# Designing a nanobody against a DUF1795 domain-containing protein

Target sequence: MNKYLITLLISLASFSVWADNCEQRKLSFGELPFEQSDGLVVIIGPYQFNLPGAPIALVAFDGIMAAYPEKKYVSYQLIPNDSVAAALSQFTTKKLSSADLDRYLYGLYSVESLNEADQALVRAMRSDMQLDCRARLTSFTVGSGVQAIFQEATPTDPEHRILLFANDSTYLISVRGDKEMALNVLQTIALKQQ

Starting nanobody, numbered sequentially along the chain: QVQLVESGGGLVQAGGSLRLSCAASGLTYSPLISGWFRQAPGKEREFVAAILSDGTTFYADSVKGRFTISRDNSKNTQYLQMNSLKPEDTAVYYCAALVLPDGPIYEVDLYWGQGTQVTVSS

This is the structural model for those sequences.
């Protein structure tokens, strides 16, 4: 009978944490000419835009969705941020307005202008919202004079997003389709006519 | 259906220590912020400590160096280690959790525990 004891000493290797806490991509800036199209005019807060072409259906629930062939759509809604700002103020001594919070989150305002606690909060929120280096964001100036944030679709988040800011509100236009479809919507954005 | 339940409160002499626990059930997402607040009789609720999802901590000036907040994500439990307790620390202590759902910032869920009494005798 062969008997031998093999004692294996396994040293604990240091493990690197694989969590990627990459910072937000540097915000890109661009300009688009204003080009009003023949599509139906949509009013959203102080803004208007044109739907691309003729949708096959309009669906109303919390917002409106214009549906197109091949599962494409344009949807639009108000983002209600007052409750977020109120909840966050429980944990800090500085109250951020909902409009300012979104500008910090999407990179229009530098977080370095905030105190240390608010900087940490905004950075944690960016990470949780995947607005870090996983997002591609561009600030467009449309020839109508409107500034918007454009968030590109990804394979795991297939909507292009257009964010418009007014005083205490953020407005969202979501586009499922190719990037050209989303940029064509963005080019039609203007302040609504009175 | 989310519940936060505090434990570990009680009576302790000045200079003593207590460890508070807050167990969460029914959470779908890890909190963005886990925090502790306290309310003494006749006073407004005040901030004590918070820990963010990235591990960053902050403390009220009155507790810095004496209290330590921590979180165990695997147990959905947050802790407040309270050392060098003073009579002024006497209060009902509440845990709180702020949860940020996926996607755009449409809503935020803020949950509160029912509170646990801490009494520090002279």
């Amino acid at each position: 009978m062969n008997k031998y004891l093999i004692t294996l000493l396994i040293s604990l290797a240091s493990f690197s944490v694989w969590a990627d806490n990459c910072e937000q991509r540097k915000l890109s800036f661009g300009e688009l000419p204003f080009e009003q199209s023949d599509g139906l005019v949509v009013i959203i807060g102080p803004y208007q835009f044109n739907l691309p072409g003729a949708p096959i259906a309009l669906v109303a629930f919390d917002g409106i969705m214009a549906a197109y062939p091949e599962k494409k759509y344009v949807s639009y809604q108000l983002i209600p941020n007052d409750s977020v700002a109120a909840a966050l103020s429980q944990f800090t001594t500085k109250k951020l307005s909902s409009a300012d919070l979104d500008r910090y989150l999407y990179g229009l305002y530098s977080v370095e202008s905030l105190n240390e606690a608010d900087q940490a909060l905004v950075r944690a929120m960016r990470s949780d919202m995947q607005l870090d280096c996983r997002a591609r964001l561009t600030s467009f100036t449309v020839g109508s004079g409107v500034q918007a944030i454009f968030q590109e679709a990804t394979p795991t988040d297939p909507e292009h997003r257009i964010l418009l800011f007014a005083n205490d509100s953020t407005y969202l236009i979501s586009v499922r389709g190719d990037k050209e479809m989303a940029l064509n919507v963005l080019q039609t954005i203007a302040l609504k006519q009175q | 259906q989310v519940q936060l339940v505090e434990s570990g409160g009680g009576l302790v002499q000045a200079g003593g220590s207590l460890r508070l626990s807050c167990a969460a059930s029914g959470l779908t997402y890890s909190p963005l912020i886990s925090g502790w607040f306290r309310q003494a009789p006749g006073k407004e609720r005040e901030f004590v400590a918070a820990i963010l999802s990235d591990g960053t901590t902050f403390y009220a000036d009155s507790v810095k160096g004496r209290f330590t907040i921590s979180r165990d994500n695997s147990k959905n439990t947050q802790y407040l280690q309270m050392n060098s307790l003073k009579p002024e620390d006497t209060a009902v202590y509440y845990c709180a959790a702020l949860v940020l759902p996926d996607g755009p910032i449409y809503e935020v869920d803020l949950y509160w525990g029912q509170g646990t009494q801490v009494t520090v005798s002279s």

All structures and binding effects here are computational predictions, not experimental measurements.

## Design 1: Y106R

What happens when arginine replaces the nanobody's Tyr106, which rests on target Ile79 and Leu172 from CDR3?

Prediction: The replacement is neutral and is not kept. Arg106 forms a salt bridge with target Asp102 and meets Val84 and Met129, perhaps only offsetting the lost aromatic packing.

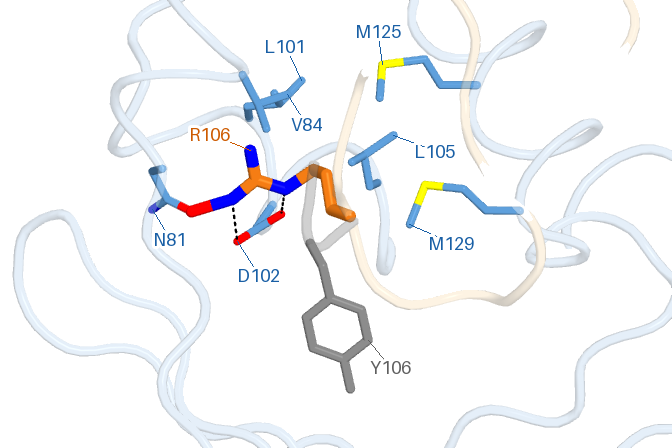
Y106R near target Val84, Asp102 and Met129, with the old side chain gray, the new one orange and target residues blue. These views use one predicted model apiece and draw its polar contacts as dashes; the discussion ignores those that don't recur across predictions.

## Design 2: L32I/Y106F/E107D

CDR1 Leu32 lies against target Ala124, Met125 and Asp128. In CDR3, Tyr106 meets target Ile79 and Leu172, and Glu107 grazes Val84. How do conservative replacements fare?

Prediction: The modelled interface deteriorates sharply. No reliable binding arrangement emerges, so the cause cannot be traced.

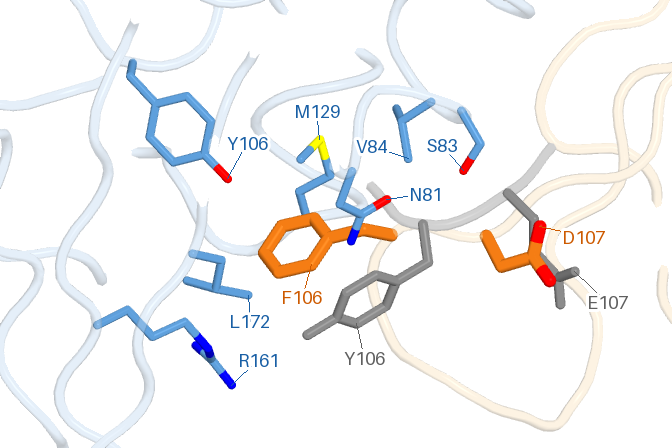
Y106F/E107D near target Val84, Met129 and Leu172.

## Design 3: F58Y/I105F/Y106F

What if aromatics replace CDR2 Phe58, on target Ala117, and CDR3 Ile105 and Tyr106, on target Met129 and Ile79/Leu172 respectively?

Prediction: The set is neutral, and the start remains the current lead. Tyr58 hydrogen-bonds to the backbone of target Phe91, and both new phenylalanines contact target Ile79 and Tyr106. Losing the Leu172 contact may cancel these gains.

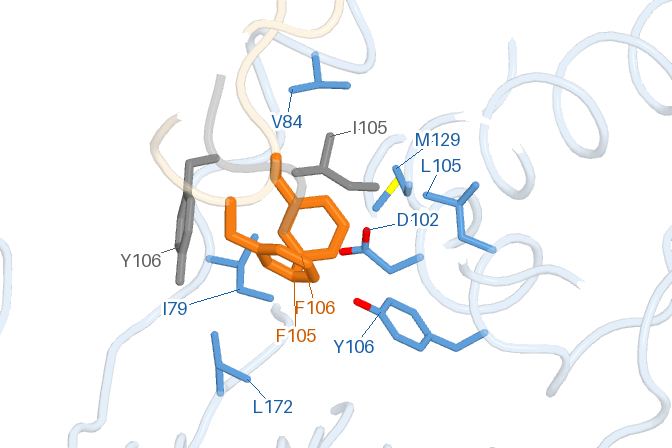
I105F/Y106F near target Ile79, Tyr106 and Met129.

## Design 4: I33F/S53G/G103E

CDR1 Ile33 contacts target Phe91 and Leu121, CDR2 Ser53 hydrogen-bonds to target Asp128, and CDR3 Gly103 has no stable partner. What does replacing them do?

Prediction: The effect is strongly deleterious, leaving no dependable model of the complex. Crowding at 33 or removal of the serine hydroxyl could be responsible.

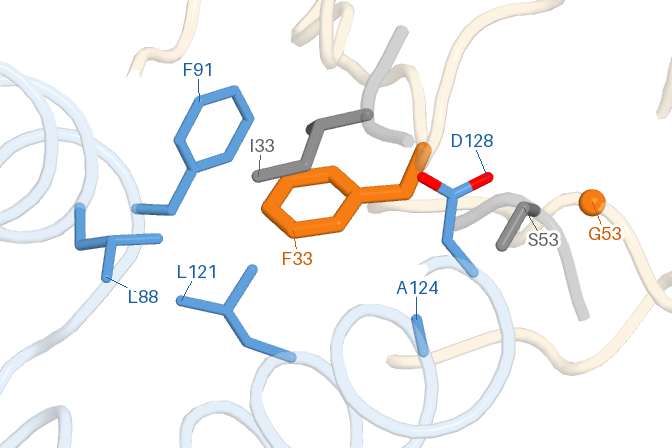
I33F/S53G near target Phe91, Leu121 and Asp128.

## Design 5: G103P/Y106R

What if the unengaged CDR3 Gly103 becomes proline while Tyr106, on target Ile79 and Leu172, becomes arginine?

Prediction: The modelled interface improves, making this the current lead. Pro103 meets target Met129, while Arg106 contacts Ile79 and Met129 and pairs with Asp102. Since Y106R alone is neutral, proline appears to make the difference, possibly by stiffening the loop around the arginine.

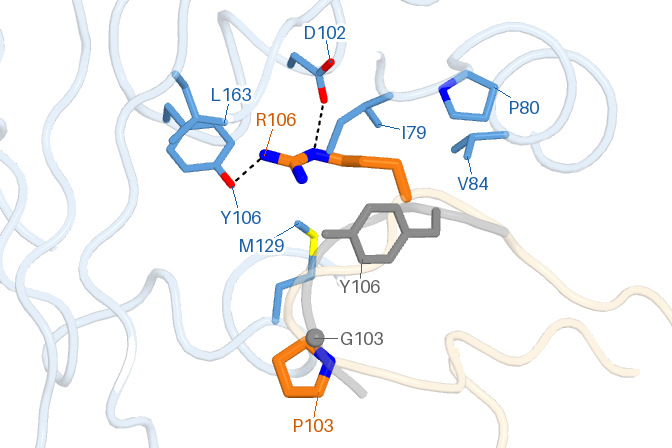
G103P/Y106R near target Ile79, Asp102 and Met129.

## Design 6: G35V/T56N

CDR1 Gly35 skims target Phe91, and CDR2 Thr56 rests on target Ala120. How do valine and asparagine compare?

Prediction: The pair is deleterious. Val35 reaches target Phe91, but binder Ala96 loses that contact and Asn56 only brushes target Ala120. The added bulk may displace existing packing.

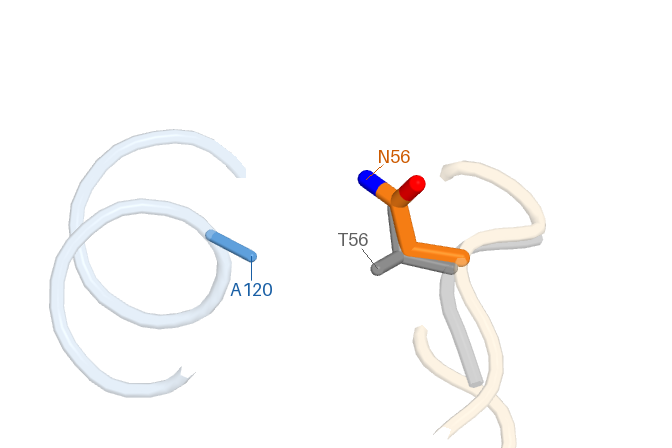
T56N beside target Ala120.

## Design 7: L32P

What does proline do in place of CDR1 Leu32, which covers target Ala124, Met125 and Asp128?

Prediction: It is severely deleterious, and no convincing complex forms. Proline probably lacks the reach to cover this helix and may distort CDR1.

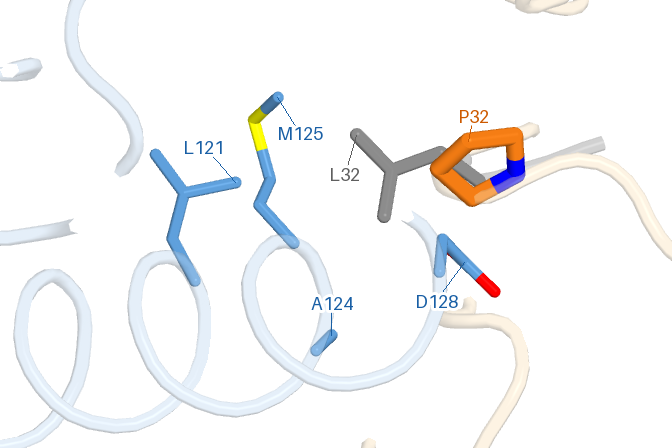
L32P near target Ala124, Met125 and Asp128.

## Design 8: L32V/A96Y/L100W

Binder Leu32 covers target Ala124, Met125 and Asp128. In CDR3, Ala96 contacts target Phe91, and Leu100 grazes Met125, Asp128 and Met129. What follows from shrinking the first and enlarging the others?

Prediction: The modelled interface deteriorates. Trp100 engages its neighbours more fully, but Val32 retains only target Asp128 and Tyr96 hardly reaches Phe91. The nanobody shifts, suggesting a disturbed fit.

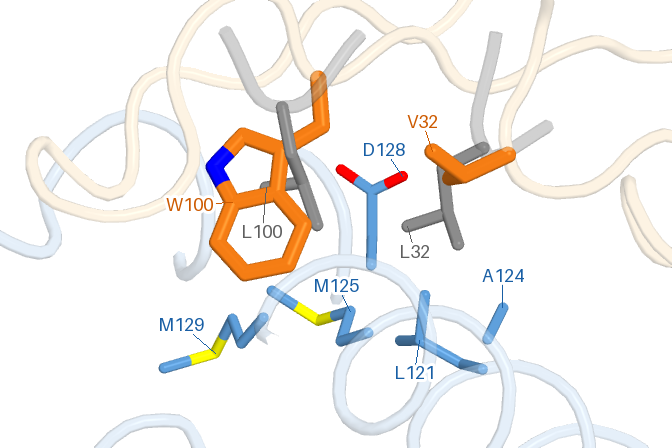
L32V/L100W near target Met125, Asp128 and Met129.

## Design 9: S30L/F58L/I105T

CDR1 Ser30 and CDR3 Ile105 now lack stable partners, while CDR2 Phe58 lies on target Ala117 and Ala120. What comes of replacing all three?

Prediction: The combination is beneficial and becomes the current lead. Leu30 stays unengaged, Leu58 retains only target Ala117, and Thr105 brushes Gln77 and Ile79. These contacts do not explain the gain.

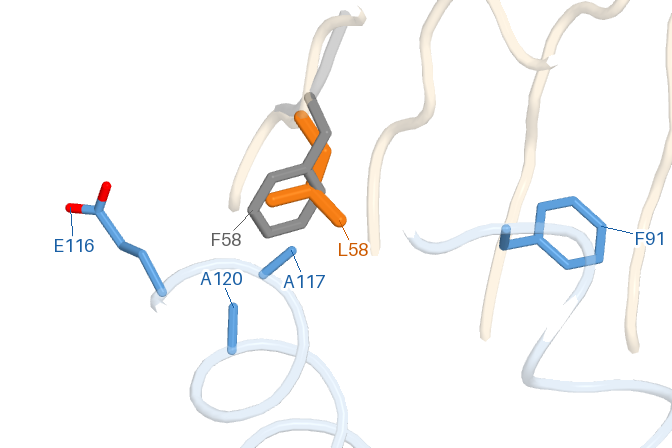
F58L near target Ala117 and Ala120.

## Design 10: D54S/L100F/R106K

CDR2 Asp54 grazes target Ala124, and CDR3 Leu100 contacts Met125. Binder Arg106 pairs with target Asp102 amid Ile79, Val84, Met125 and Met129. How do these replacements compare?

Prediction: The modelled interface deteriorates greatly, and the nanobody shifts. Ser54 still grazes target Ala124, and Phe100 adds Met129. Lys106 keeps the salt bridge but loses target Val84 and Met125. Charge alone may not suffice, although no replacement is isolated.

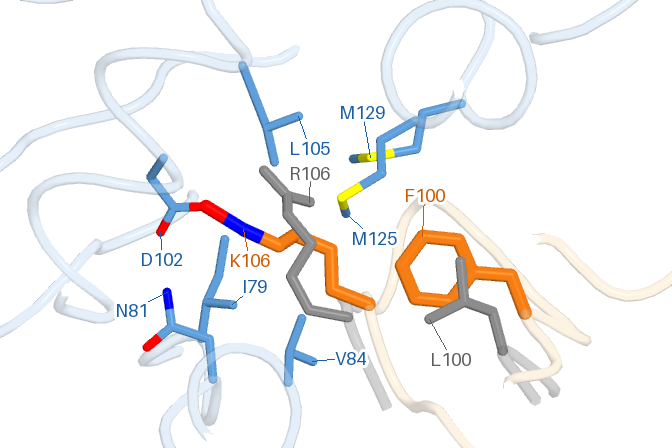
L100F/R106K near target Asp102, Met125 and Met129.

## Design 11: L52I/T105I

What if isoleucine replaces both CDR2 Leu52, on target Ala120 and Ala124, and CDR3 Thr105, which brushes target Gln77 and Ile79?

Prediction: The change is deleterious. Ile52 trades target Ala124 for Leu121, and Ile105 rests on Gln77. Branching near the backbone may fit poorly at 52, or the polar threonine may be preferable at 105.

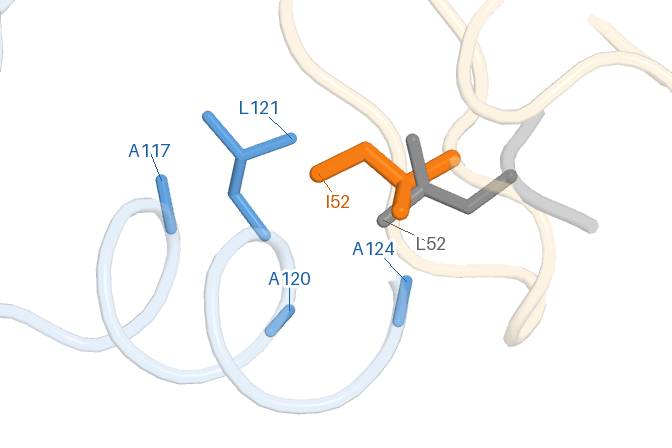
L52I near target Ala120, Leu121 and Ala124.

## Design 12: P101F

CDR3 Pro101 has no lasting contact with the target. What does phenylalanine do here?

Prediction: The modelled interface improves, and this becomes the current lead. Phe101 finds no stable partner either, so contacts offer no explanation. Removing proline may let the loop settle differently.

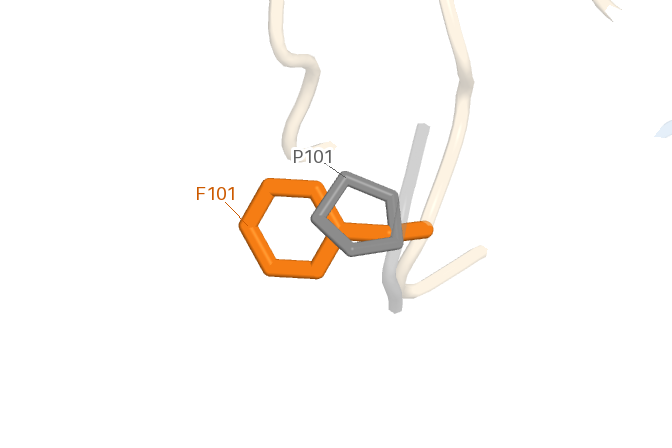
P101F, with no target residue close enough to be drawn.

## Design 13: D54A

CDR2 Asp54 now rests on target Ala124. Does its charge matter?

Prediction: Alanine is neutral and is not adopted. It only skims target Ala124, while binder Thr56 regains Ala120. The carboxylate appears dispensable.

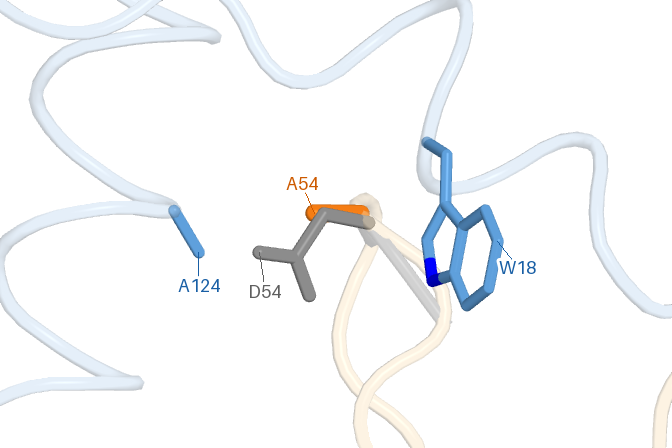
D54A near target Trp18 and Ala124.

## Design 14: L32F

How does phenylalanine compare with CDR1 Leu32, now against target Ala124 and Met125?

Prediction: The ring is deleterious. It adds target Asp128, but binder Leu100 loses that contact and Arg106 loses its hydrogen bond to the backbone of target Pro80. Extra bulk seems to unsettle CDR3.

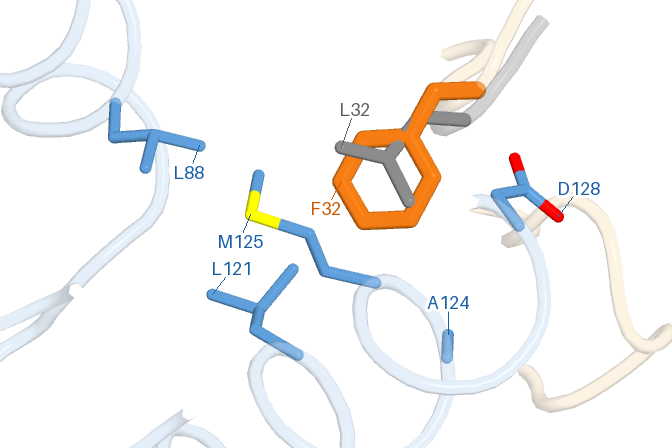
L32F near target Ala124, Met125 and Asp128.

## Design 15: S53V/G55K/L58Y

In CDR2, Ser53 hydrogen-bonds to target Asp128, Gly55 has no stable partner, and Leu58 contacts target Ala117. What does replacing them bring?

Prediction: The modelled interface deteriorates markedly. Lys55 is unengaged and Tyr58 retains target Ala117, but Val53 cannot make the side-chain hydrogen bond. That loss is a plausible cause, echoing Design 4, though neither design isolates it.

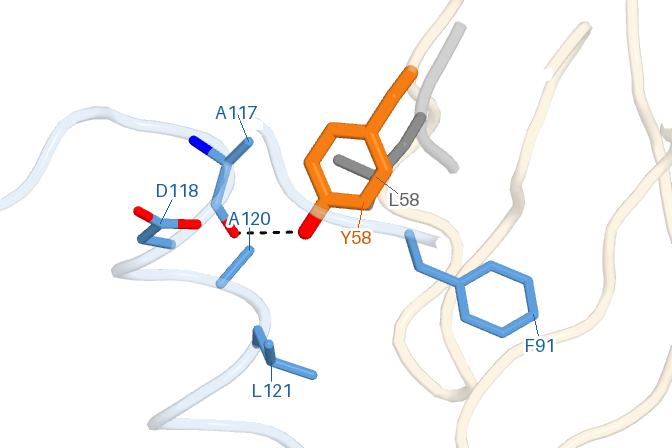
L58Y near target Phe91, Ala117 and Leu121.

## Design 16: L98I

CDR3 Leu98 sits against target Leu88. What changes with its isomer?

Prediction: The effect is neutral, so the current lead stands. Ile98 adds target Ala87 and Phe91, while binder Leu110 loses Phe91 and Leu52 loses target Leu121, apparently an even trade.

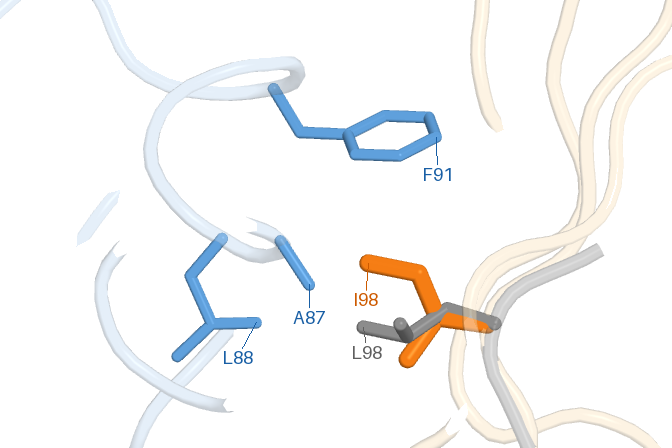
L98I near target Ala87, Leu88 and Phe91.

## What the target wants

Design 12 is the best overall. It carries S30L/F58L/P101F/G103P/I105T/Y106R and is predicted to be far better than the start, with a confidently modelled interface.

Final sequence: QVQLVESGGGLVQAGGSLRLSCAASGLTYLPLISGWFRQAPGKEREFVAAILSDGTTLYADSVKGRFTISRDNSKNTQYLQMNSLKPEDTAVYYCAALVLFDPPTREVDLYWGQGTQVTVSS

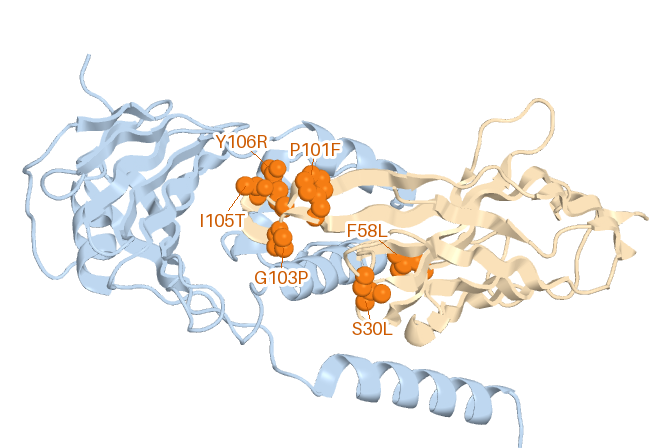
The whole final complex, with side chains that differ from the start shown as spheres.

The predictions favor hydrophobic coverage of the target's helices. Binder Ile33, Phe37, Phe47 and Leu110 surround target Phe91, and leucine or isoleucine at 98 meets target Leu88. Binder Leu32 and Leu52 cover the helix spanning target Ala120 to Met125. Leucine looks especially well sized at 32, where every design with another residue fares worse.

Two polar anchors accompany this packing: binder Ser53 to target Asp128, and binder Arg106 to target Asp102, with Pro103 nearby on target Met129. The models also favor phenylalanine over proline at binder position 101, despite its lack of direct contact, and tolerate alanine at 54.

They disfavor proline or phenylalanine at binder position 32. On weaker evidence from combined replacements, they also disfavor losing the Ser53 hydroxyl, substituting lysine at 106, and enlarging positions 33, 35, 96 or 100.